The target is a carboxyltransferase domain-containing protein from Pseudohongiella nitratireducens, and the sequence used here may be just one domain of it. Its binding site combines a face of β-strands with neighbouring loops, where nonpolar side chains sit among a few charged ones. The binder is a 78-residue miniprotein.

Target sequence: MSIPEPSINFATENAILLSFAEPRLNPKAGSISADQLQMRIIDLANTLRQSPVAELLTDLVPAPGSLLIVLNDGHSARRVLKEAEQHWGSQTNTQRKSRQVEIPVYYGGEYGPDLAAVASHCGMSEQDIINCHSTACYTVSALGFMPGFAYLSGLDNRLAIPRRKTPRNRIRAGSVAIGGTSTGVYPADSPGGWHIIGHTRLSLFNPDSASPTYLQPGDQICFIPQWDEGSALP

Starting binder sequence: MKEFPYPKIKINEKDFIKDLKEVSKKYLKDFPDFGEFLDKNSDFEKFFKEQIKKNGKYRQFLISEDENKIQPFEISFE

The predicted pose of the binder on its target:
Amino acid sequence: MSIPEPSINFATENAILLSFAEPRLNPKAGSISADQLQMRIIDLANTLRQSPVAELLTDLVPAPGSLLIVLNDGHSARRVLKEAEQHWGSQTNTQRKSRQVEIPVYYGGEYGPDLAAVASHCGMSEQDIINCHSTACYTVSALGFMPGFAYLSGLDNRLAIPRRKTPRNRIRAGSVAIGGTSTGVYPADSPGGWHIIGHTRLSLFNPDSASPTYLQPGDQICFIPQWDEGSALP
Amino acid sequence: MKEFPYPKIKINEKDFIKDLKEVSKKYLKDFPDFGEFLDKNSDFEKFFKEQIKKNGKYRQFLISEDENKIQPFEISFE
């Protein structure tokens, strides 16, 4: 399995962006998958947080195919990069078990007003969309867009659908959606252009919690279909 | 080592939404406008302000909807 080496970009005197993957449009046989790469990036960040160079770091922020390293002092960059390169190049025995998170989802009907449109676009029945979406395993690759919004990798390509040409003015918190080749859950009311296929009552963002964002990079996600007691969906 | 943009932006707490909208237009044109969704989600405005007050700053990657652009940024109060 070939492991990409990062390109190194100095953002400011005290911030470095490691970029591990250019676009993954056509992965070659034997190359690392996007999910495997992202888990390795997250593991690198966790390893650095637990290493002697952690005291030189203000922050470590994973993103798709990249890691932002923020230093207390830019003069530490060479030492921190040497440590990062060493851990990236070796098989780290620091085992991090991914947290498994089940997200209950009420699919279709008023919970998923775009499910029929997604089904029509993909050439699949609504039930086939639900089965395909809910049986896949997903990984939280990064948090972004807004607090609590987790970008999920692992969507079956058959479910891909371009964003809506006209975004909705209001997507309610808990909406489960597909946009492009990605799926995710809106943690709050916002405008957005993704297609809404379901809804969860699980709170993904609570500013009064000790951990306000429920999902974290590296979490493994399963969507669990739910049905309302006594609900009559049209 | 190649340089990339990493805006470190100071905003006025009293004009939080206005300044955040201007930041979005100036630096983040391909990304969500944080100011516009705050009108409907006071919990996020509260969260951003509390993080900045507690830690001196708030730091995030913005990721475009199609994940083809990534922009780190950092905000703090004036």
């Amino acid at each position: 399995m070939s492991i990409p080496e990062p390109s190194i970009n100095f953002a400011t005197e005290n911030a470095i962006l490691l970029s591990f993957a250019e676009p993954r449009l056509n992965p070659k046989a034997g190359s690392i998958s996007a999910d495997q790469l992202q888990m390795r990036i997250i593991d690198l960040a966790n390893t650095l947080r637990q290493s002697p160079v952690a005291e030189l770091l203000t922050d470590l922020v994973p993103a798709p195919g990249s890691l932002l390293i923020v230093l207390n002092d830019g003069h530490s960059a060479r030492r921190v990069l040497k440590e990062a390169e060493q851990h990236w190049g070796s098989q780290t025995n620091t085992q991090r078990k991914s947290r498994q998170v089940e997200i209950p989802v009420y699919y279709g009907g008023e919970y998923g007003p775009d499910l029929a449109a997604v089904a029509s676009h993909c050439g699949m029945s609504e039930q086939d969309i639900i089965n395909c979406h809910s049986t896949a395993c997903y990984t939280v690759s990064a948090l972004g867009f807004m607090p609590g919004f987790a970008y999920l990798s692992g969507l079956d390509n058959r479910l891909a659908i371009p964003r809506r040409k006209t975004p909705r003015n209001r997507i309610r918190a808990g909406s489960v959606a597909i946009g492009g080749t990605s799926t995710g859950v809106y943690p709050a009311d916002s405008p957005g252009g993704w297609h809404i296929i379901g809804h969860t009552r699980l709170s993904l963002f609570n500013p009064d919690s000790a951990s306000p964002t429920y999902l974290q990079p590296g979490d493994q996600i399963c969507f669990i279909p739910q049905w309302d007691e006594g609900s009559a969906l049209p | 080592m190649k340089e990339f943009p990493y805006p470190k932006i100071k905003i006025n707490e009293k004009d939080f939404i206005k300044d955040l909208k201007e930041v979005s237009k100036k630096y983040l044109k391909d990304f969500p406008d944080f100011g516009e969704f705050l009108d409907k989600n006071s919990d996020f405005e509260k969260f951003f302000k509390e993080q900045i007050k507690k830690n001196g700053k708030y730091r995030q990657f913005l990721i475009s909807e199609d994940e083809n652009k990534i922009q780190p940024f950092e905000i703090s109060f004036e």

All structures and binding outcomes here are computed predictions, not assay measurements. Each variant is built on the best design so far, called the reference, and compared with it. Mutations are always in the binder.

In the starting design, the binder's second strand and N-terminal loop lie against the target's strands. Its second and third helices cover the loops around target Met146, Pro147 and Phe205.

The first variant changes Phe44 to Ile, Phe48 to Ile and Tyr58 to Ile, and it ranks far worse. In the reference, Phe44 on the third helix nestles among target Met146, Pro147, Ala188 and Phe205. Phe48 also rests on Pro147, which Tyr58 only grazes. Flat aromatic rings stack well on proline, and the smaller, branched isoleucine may cover it poorly. The variant has no reliable bound structure, however, and the three effects cannot be separated.

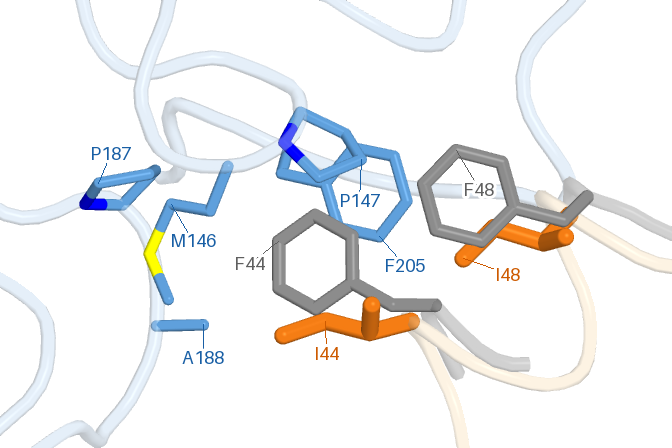
Phe44 to Ile and Phe48 to Ile near target Met146, Pro147 and Phe205, with old side chains in gray, new ones in orange and target residues in blue. In every panel, a dashed line is a polar contact in that particular model; a bond that most other predictions lack is treated as absent in the text.

With Lys2 to Leu, Gln60 to Asn, Phe61 to Leu and Glu65 to Leu, predicted affinity decreases sharply. Lys2 and Gln60 hardly reach the target in the reference, but Phe61, on the second strand, lies against target Leu17, Val61, Ala63 and Leu68. Glu65 forms a salt bridge with target Arg163, which leucine cannot do. The variant's placement is too uncertain to show which change matters.

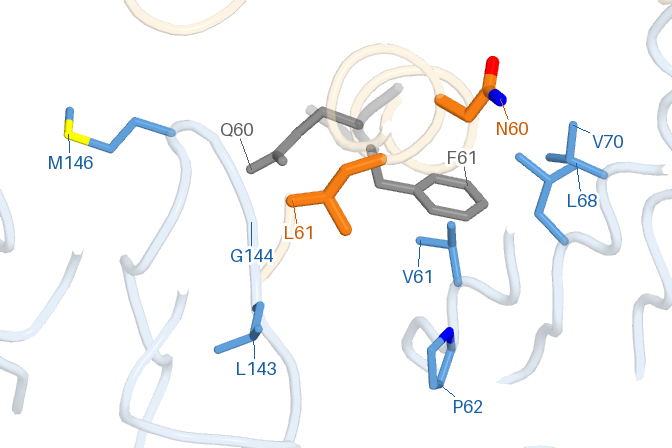
Phe61 to Leu and Gln60 to Asn, with target Val61, Leu68, Gly144 and Met146.

Combining Lys2 to Tyr, Arg59 to Lys and Ile63 to Glu gives a variant that is far inferior by the score. In the reference, binder Arg59 pairs with target Asp59. Ile63 sits against target Pro64, Gly144 and Tyr151, with its backbone hydrogen-bonded to that tyrosine. Lysine keeps the charge at 59, whereas glutamate brings a charge into the largely nonpolar surroundings of 63. That is a plausible cause, though no dependable complex emerges to support it.

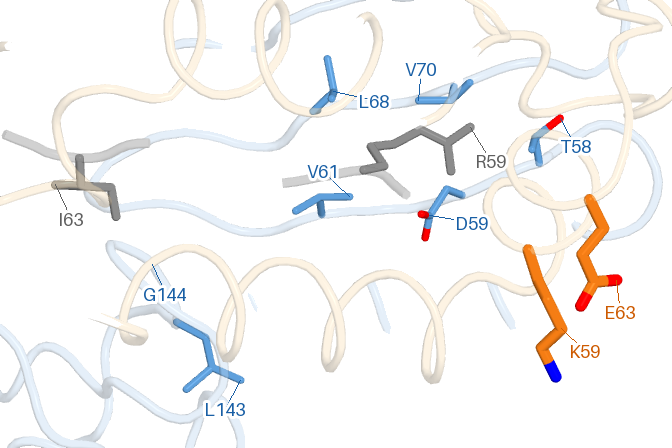
Ile63 to Glu and Arg59 to Lys, overlaid on the earlier design's pose beside target Asp59, Val61 and Gly144.

Next come Asn41 to Val, Arg59 to Met, Phe61 to Val and Glu65 to Pro, which together leave predicted affinity about unchanged. The hydrogen bond from Asn41 to the backbone of target Asp189 disappears, as do the salt bridges at 59 and 65. Instead, Met59 meets target Val61 and Pro65 meets target Trp194. The binder's new Val61 and its Gln60 both hydrogen-bond to the backbone of target Phe145. Gains and losses appear to balance, and the starting design remains the reference.

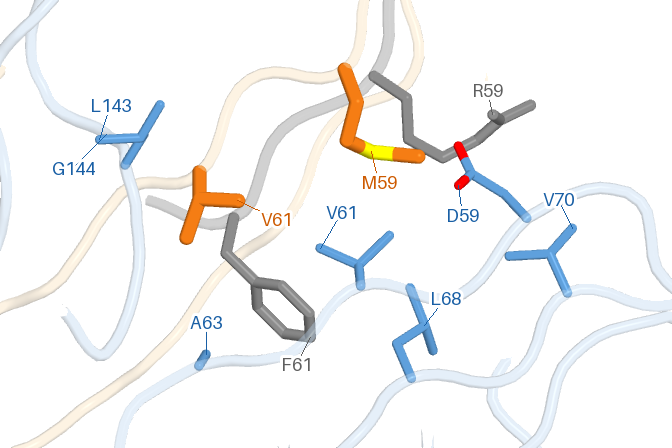
Phe61 to Val and Arg59 to Met, with target Asp59, Val61, Leu68 and Gly144.

A variant carrying Glu3 to Trp, Glu50 to Met, Glu65 to Tyr and Ile70 to Pro ranks far worse, and the model cannot place it with confidence. Glu3 and Glu50 had little or no contact, while Glu65 paired with target Arg163 and Ile70 rested on target Ala63 and Pro64. Proline lacks a backbone NH, so at position 70 it may disrupt the binder's third strand.

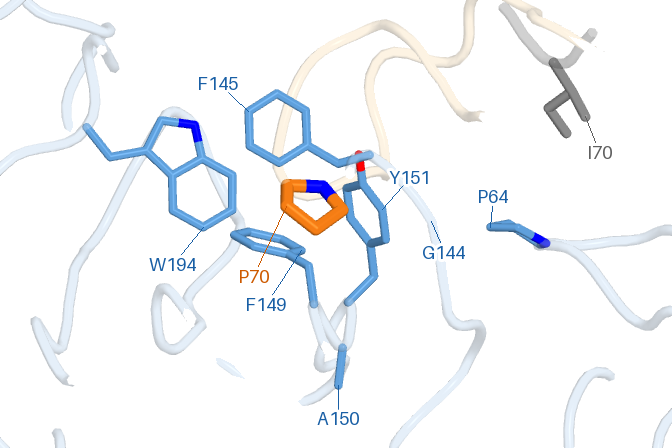
Ile70 to Pro, superimposed on the earlier design's pose near target Pro64, Phe145 and Tyr151.

Changing only Phe48 to Tyr increases predicted affinity greatly. Tyrosine keeps the ring and adds a hydroxyl, yet it touches target Pro147 more lightly than phenylalanine did. The new contacts arise elsewhere: binder Phe37 reaches target Phe145, Lys40 reaches target Pro191, and Lys46 reaches target Pro207. The benefit may therefore be indirect, through the way the helices settle on the loops. This variant becomes the reference.

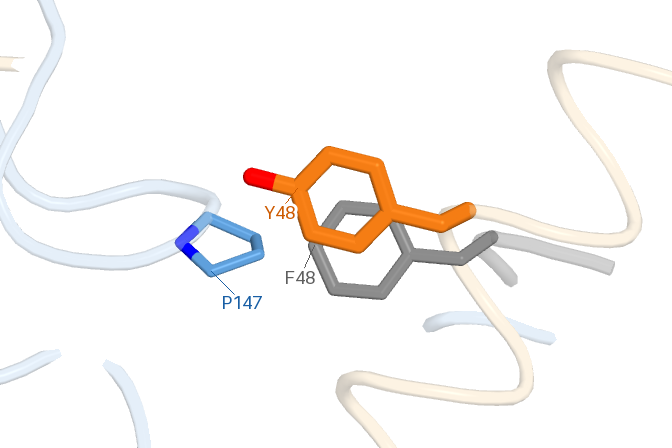
Phe48 to Tyr beside target Pro147.

Phe37 to Ser, made alone, is far inferior by the score. The ring on the second helix lay against target Phe145, Met146 and Pro191, whereas the small, polar serine only skims Met146, Ser190 and Pro191. Some contacts form elsewhere, including binder Leu62 with target Phe145, while others go, including Tyr6 with target Leu68. In this background, the lost nonpolar cover seems to go uncompensated.

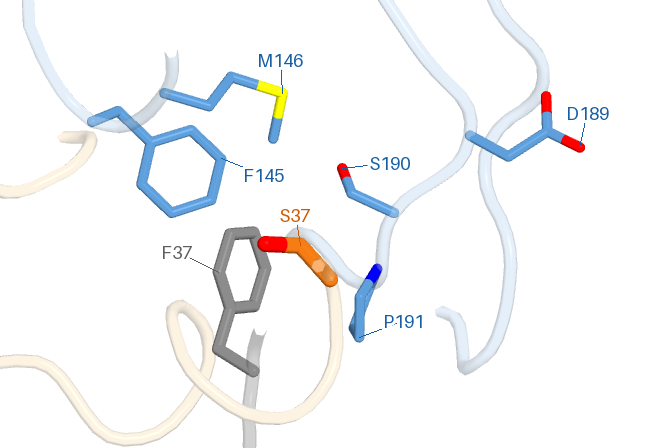
Phe37 to Ser, with target Phe145, Met146, Ser190 and Pro191.

Asp43 to Glu, on the third helix, ranks worse. Aspartate touched target Phe205 and Pro207, while glutamate, one methylene longer, touches only Pro207. Binder Arg59 also loses some packing with target Asp59. As the charge is the same, the cost is probably a matter of fit in this arrangement.

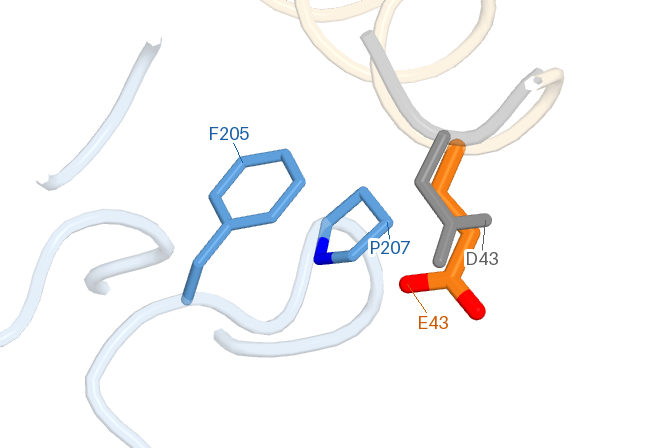
Asp43 to Glu next to target Phe205 and Pro207.

Predicted affinity decreases steeply when Phe37 to Asp, Tyr48 to Trp and Pro72 to Leu are made together. A charge replaces the ring that covered target Phe145 and Met146, and larger side chains replace light contacts with target Pro147 and Leu68. Any of these could contribute, and the model offers no trustworthy complex to inspect.

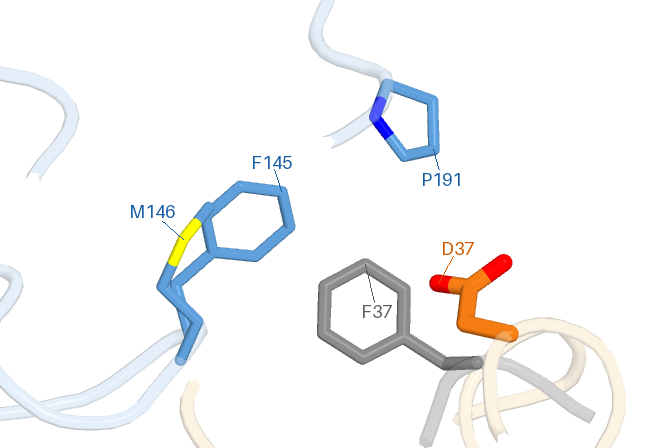
Phe37 to Asp, laid over the earlier design's pose by target Phe145, Met146 and Pro191.

The single mutation Arg59 to Tyr ranks far worse. Tyrosine keeps the contact with target Val70 and adds target Ala15 and Leu68, but gives up the salt bridge to target Asp59. Binder Tyr6 loses those same Ala15 and Leu68 contacts, suggesting that one ring displaces the other. The salt bridge may not be the whole explanation, since the Met59 variant also lacked it and held level.

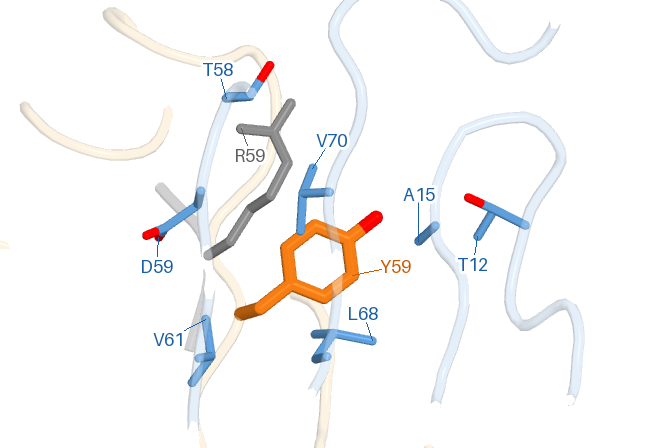
Arg59 to Tyr among target Ala15, Asp59, Leu68 and Val70.

With Pro72 to Ile, on the third strand, predicted affinity decreases by a wide margin. Isoleucine presses on target Leu68, which proline only brushed, and the binder shifts. Gln60 and Phe61 gain hydrogen bonds to the backbone of target Phe145, but Tyr6, Lys46 and Phe47 lose target Leu68, Pro207 and Thr213, respectively. A closer local contact seems to come at the expense of the overall fit.

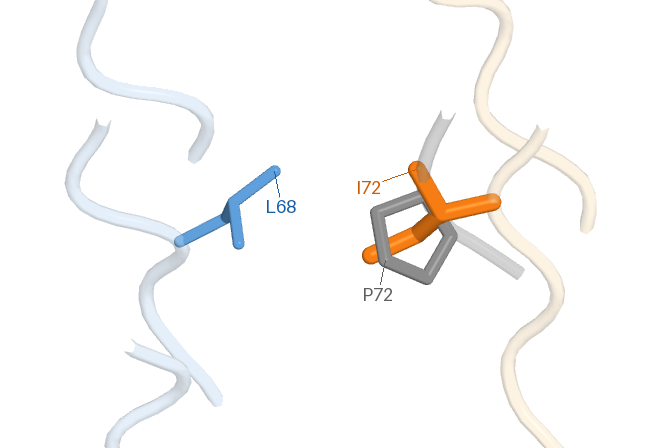
Pro72 to Ile beside target Leu68.

The combination of Pro7 to Val, Phe37 to Ser, Asp43 to Glu and Phe61 to Ile ranks better. Position 7 has no lasting target contact either way, and Ser37 and Glu43 make the reduced contacts seen when each was unfavorable alone. The binder, however, sits differently. Ile61 leaves the patch around target Leu68 for target Ala142 and Tyr151, and forms a backbone-to-backbone hydrogen bond with target Phe145. Gln60 bonds to that backbone too, and binder Asp33 now lies against Phe145.

A β-branched residue at 61 may favor this strand pairing, as the Val61 variant also suggests, and the new seating may make the ring at 37 dispensable. No variant isolates Ile61, though, and similar hydrogen bonds did not rescue Ile72. All four mutations enter the reference.

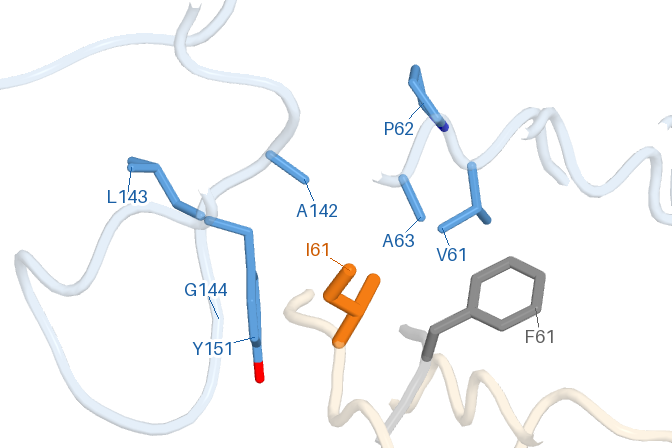
Phe61 to Ile, with target Val61, Ala63, Ala142 and Tyr151.

Adding Tyr27 to Glu, Glu36 to Lys and Lys40 to Leu is superior by the score. Position 27 stays clear of the target, and Lys36 rests on target Pro191 as glutamate did. Leu40 keeps contact with target Asp189 and Ser190, but loses Pro191 and lysine's hydrogen bond to the backbone of target Asn169. These contacts do not explain the gain, which might come from the binder's own helices. The three mutations are carried forward together.

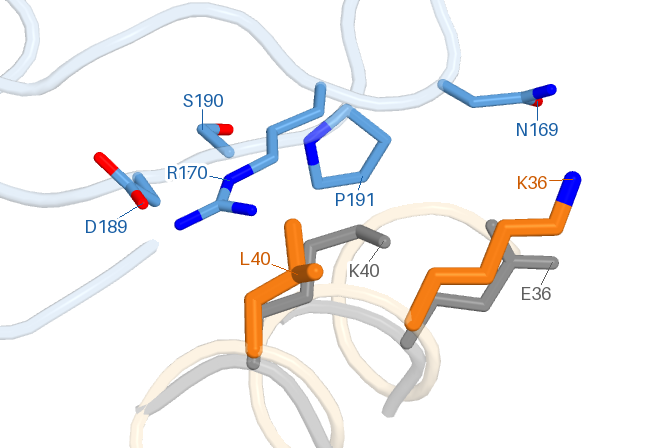
Lys40 to Leu and Glu36 to Lys near target Asn169, Asp189, Ser190 and Pro191.

Phe4 to Leu ranks about the same and is not kept. Although this loop position touched the target in the starting design, neither side chain does so consistently now. Binder Tyr6 loses a hydrogen bond to target Asp59, with no clear predicted cost.

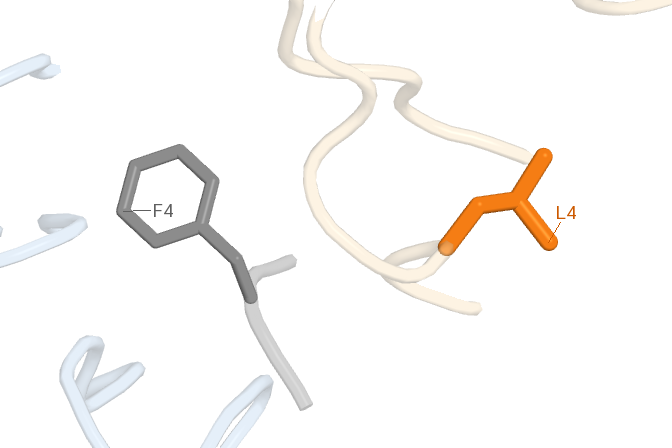
Phe4 to Leu, with the old binder laid onto the new pose and no target residue close enough to draw.

Under Glu3 to Lys, Ser37 to Ala, Ser42 to Pro and Glu78 to Leu, predicted affinity decreases. Of these positions only 37 reaches the target, and only faintly with either side chain. Binder Pro32 replaces Asp33 against target Phe145, and Lys36 gains a hydrogen bond to target Asn169. The contacts give no clear cause, though proline may perturb the start of the third helix.

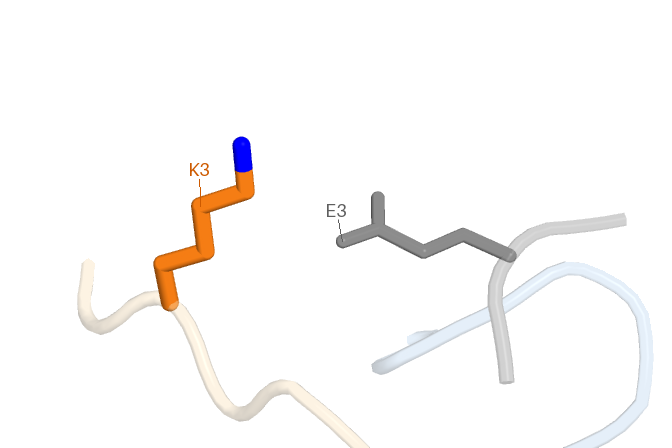
Glu3 to Lys, with the old binder overlaid on the new pose and no target residue near enough to show.

The best design overall is thus the reference carrying Pro7 to Val, Tyr27 to Glu, Glu36 to Lys, Phe37 to Ser, Lys40 to Leu, Asp43 to Glu, Phe48 to Tyr and Phe61 to Ile. It ranks far better than the start, and its interface is predicted with confidence.

Final binder sequence: MKEFPYVKIKINEKDFIKDLKEVSKKELKDFPDFGKSLDLNSEFEKFYKEQIKKNGKYRQILISEDENKIQPFEISFE

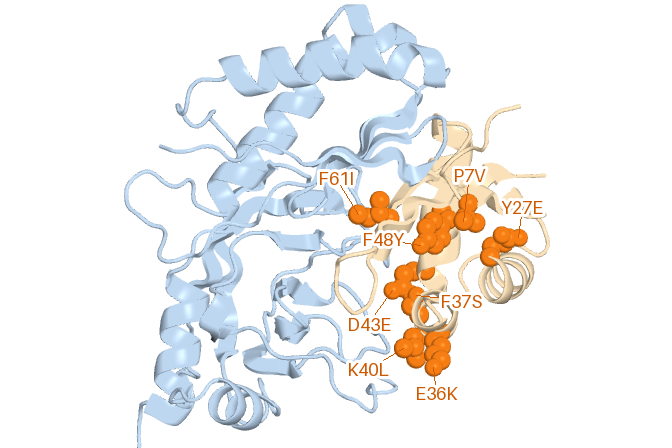
The whole final complex, with the target in pale blue, the binder in pale orange and side chains that differ from the start as orange spheres.

For this target, the predictions favor aromatic residues on the binder's third helix. Phe44 and Phe47 cover target Pro147 and Phe205, and tyrosine at 48 is the one gain traced to a single mutation. Along the second strand, the favored design has Gln60 and Ile61 bonded to the backbone of target Phe145, Leu62 against that residue, and a nonpolar Ile63 by target Pro64 and Tyr151. Around this core it places salt bridges from binder Arg59 to target Asp59, Lys46 to target Asp208, and Asp33 to target Arg163, though none is shown to be essential.

The predictions disfavor tyrosine at 59 and isoleucine in place of Pro72, and they accept Ser37 and Glu43 only in combination with other changes. Isoleucines at 44 and 48, a charge at 63 and proline at 70 also look risky, although each was tried only alongside other mutations.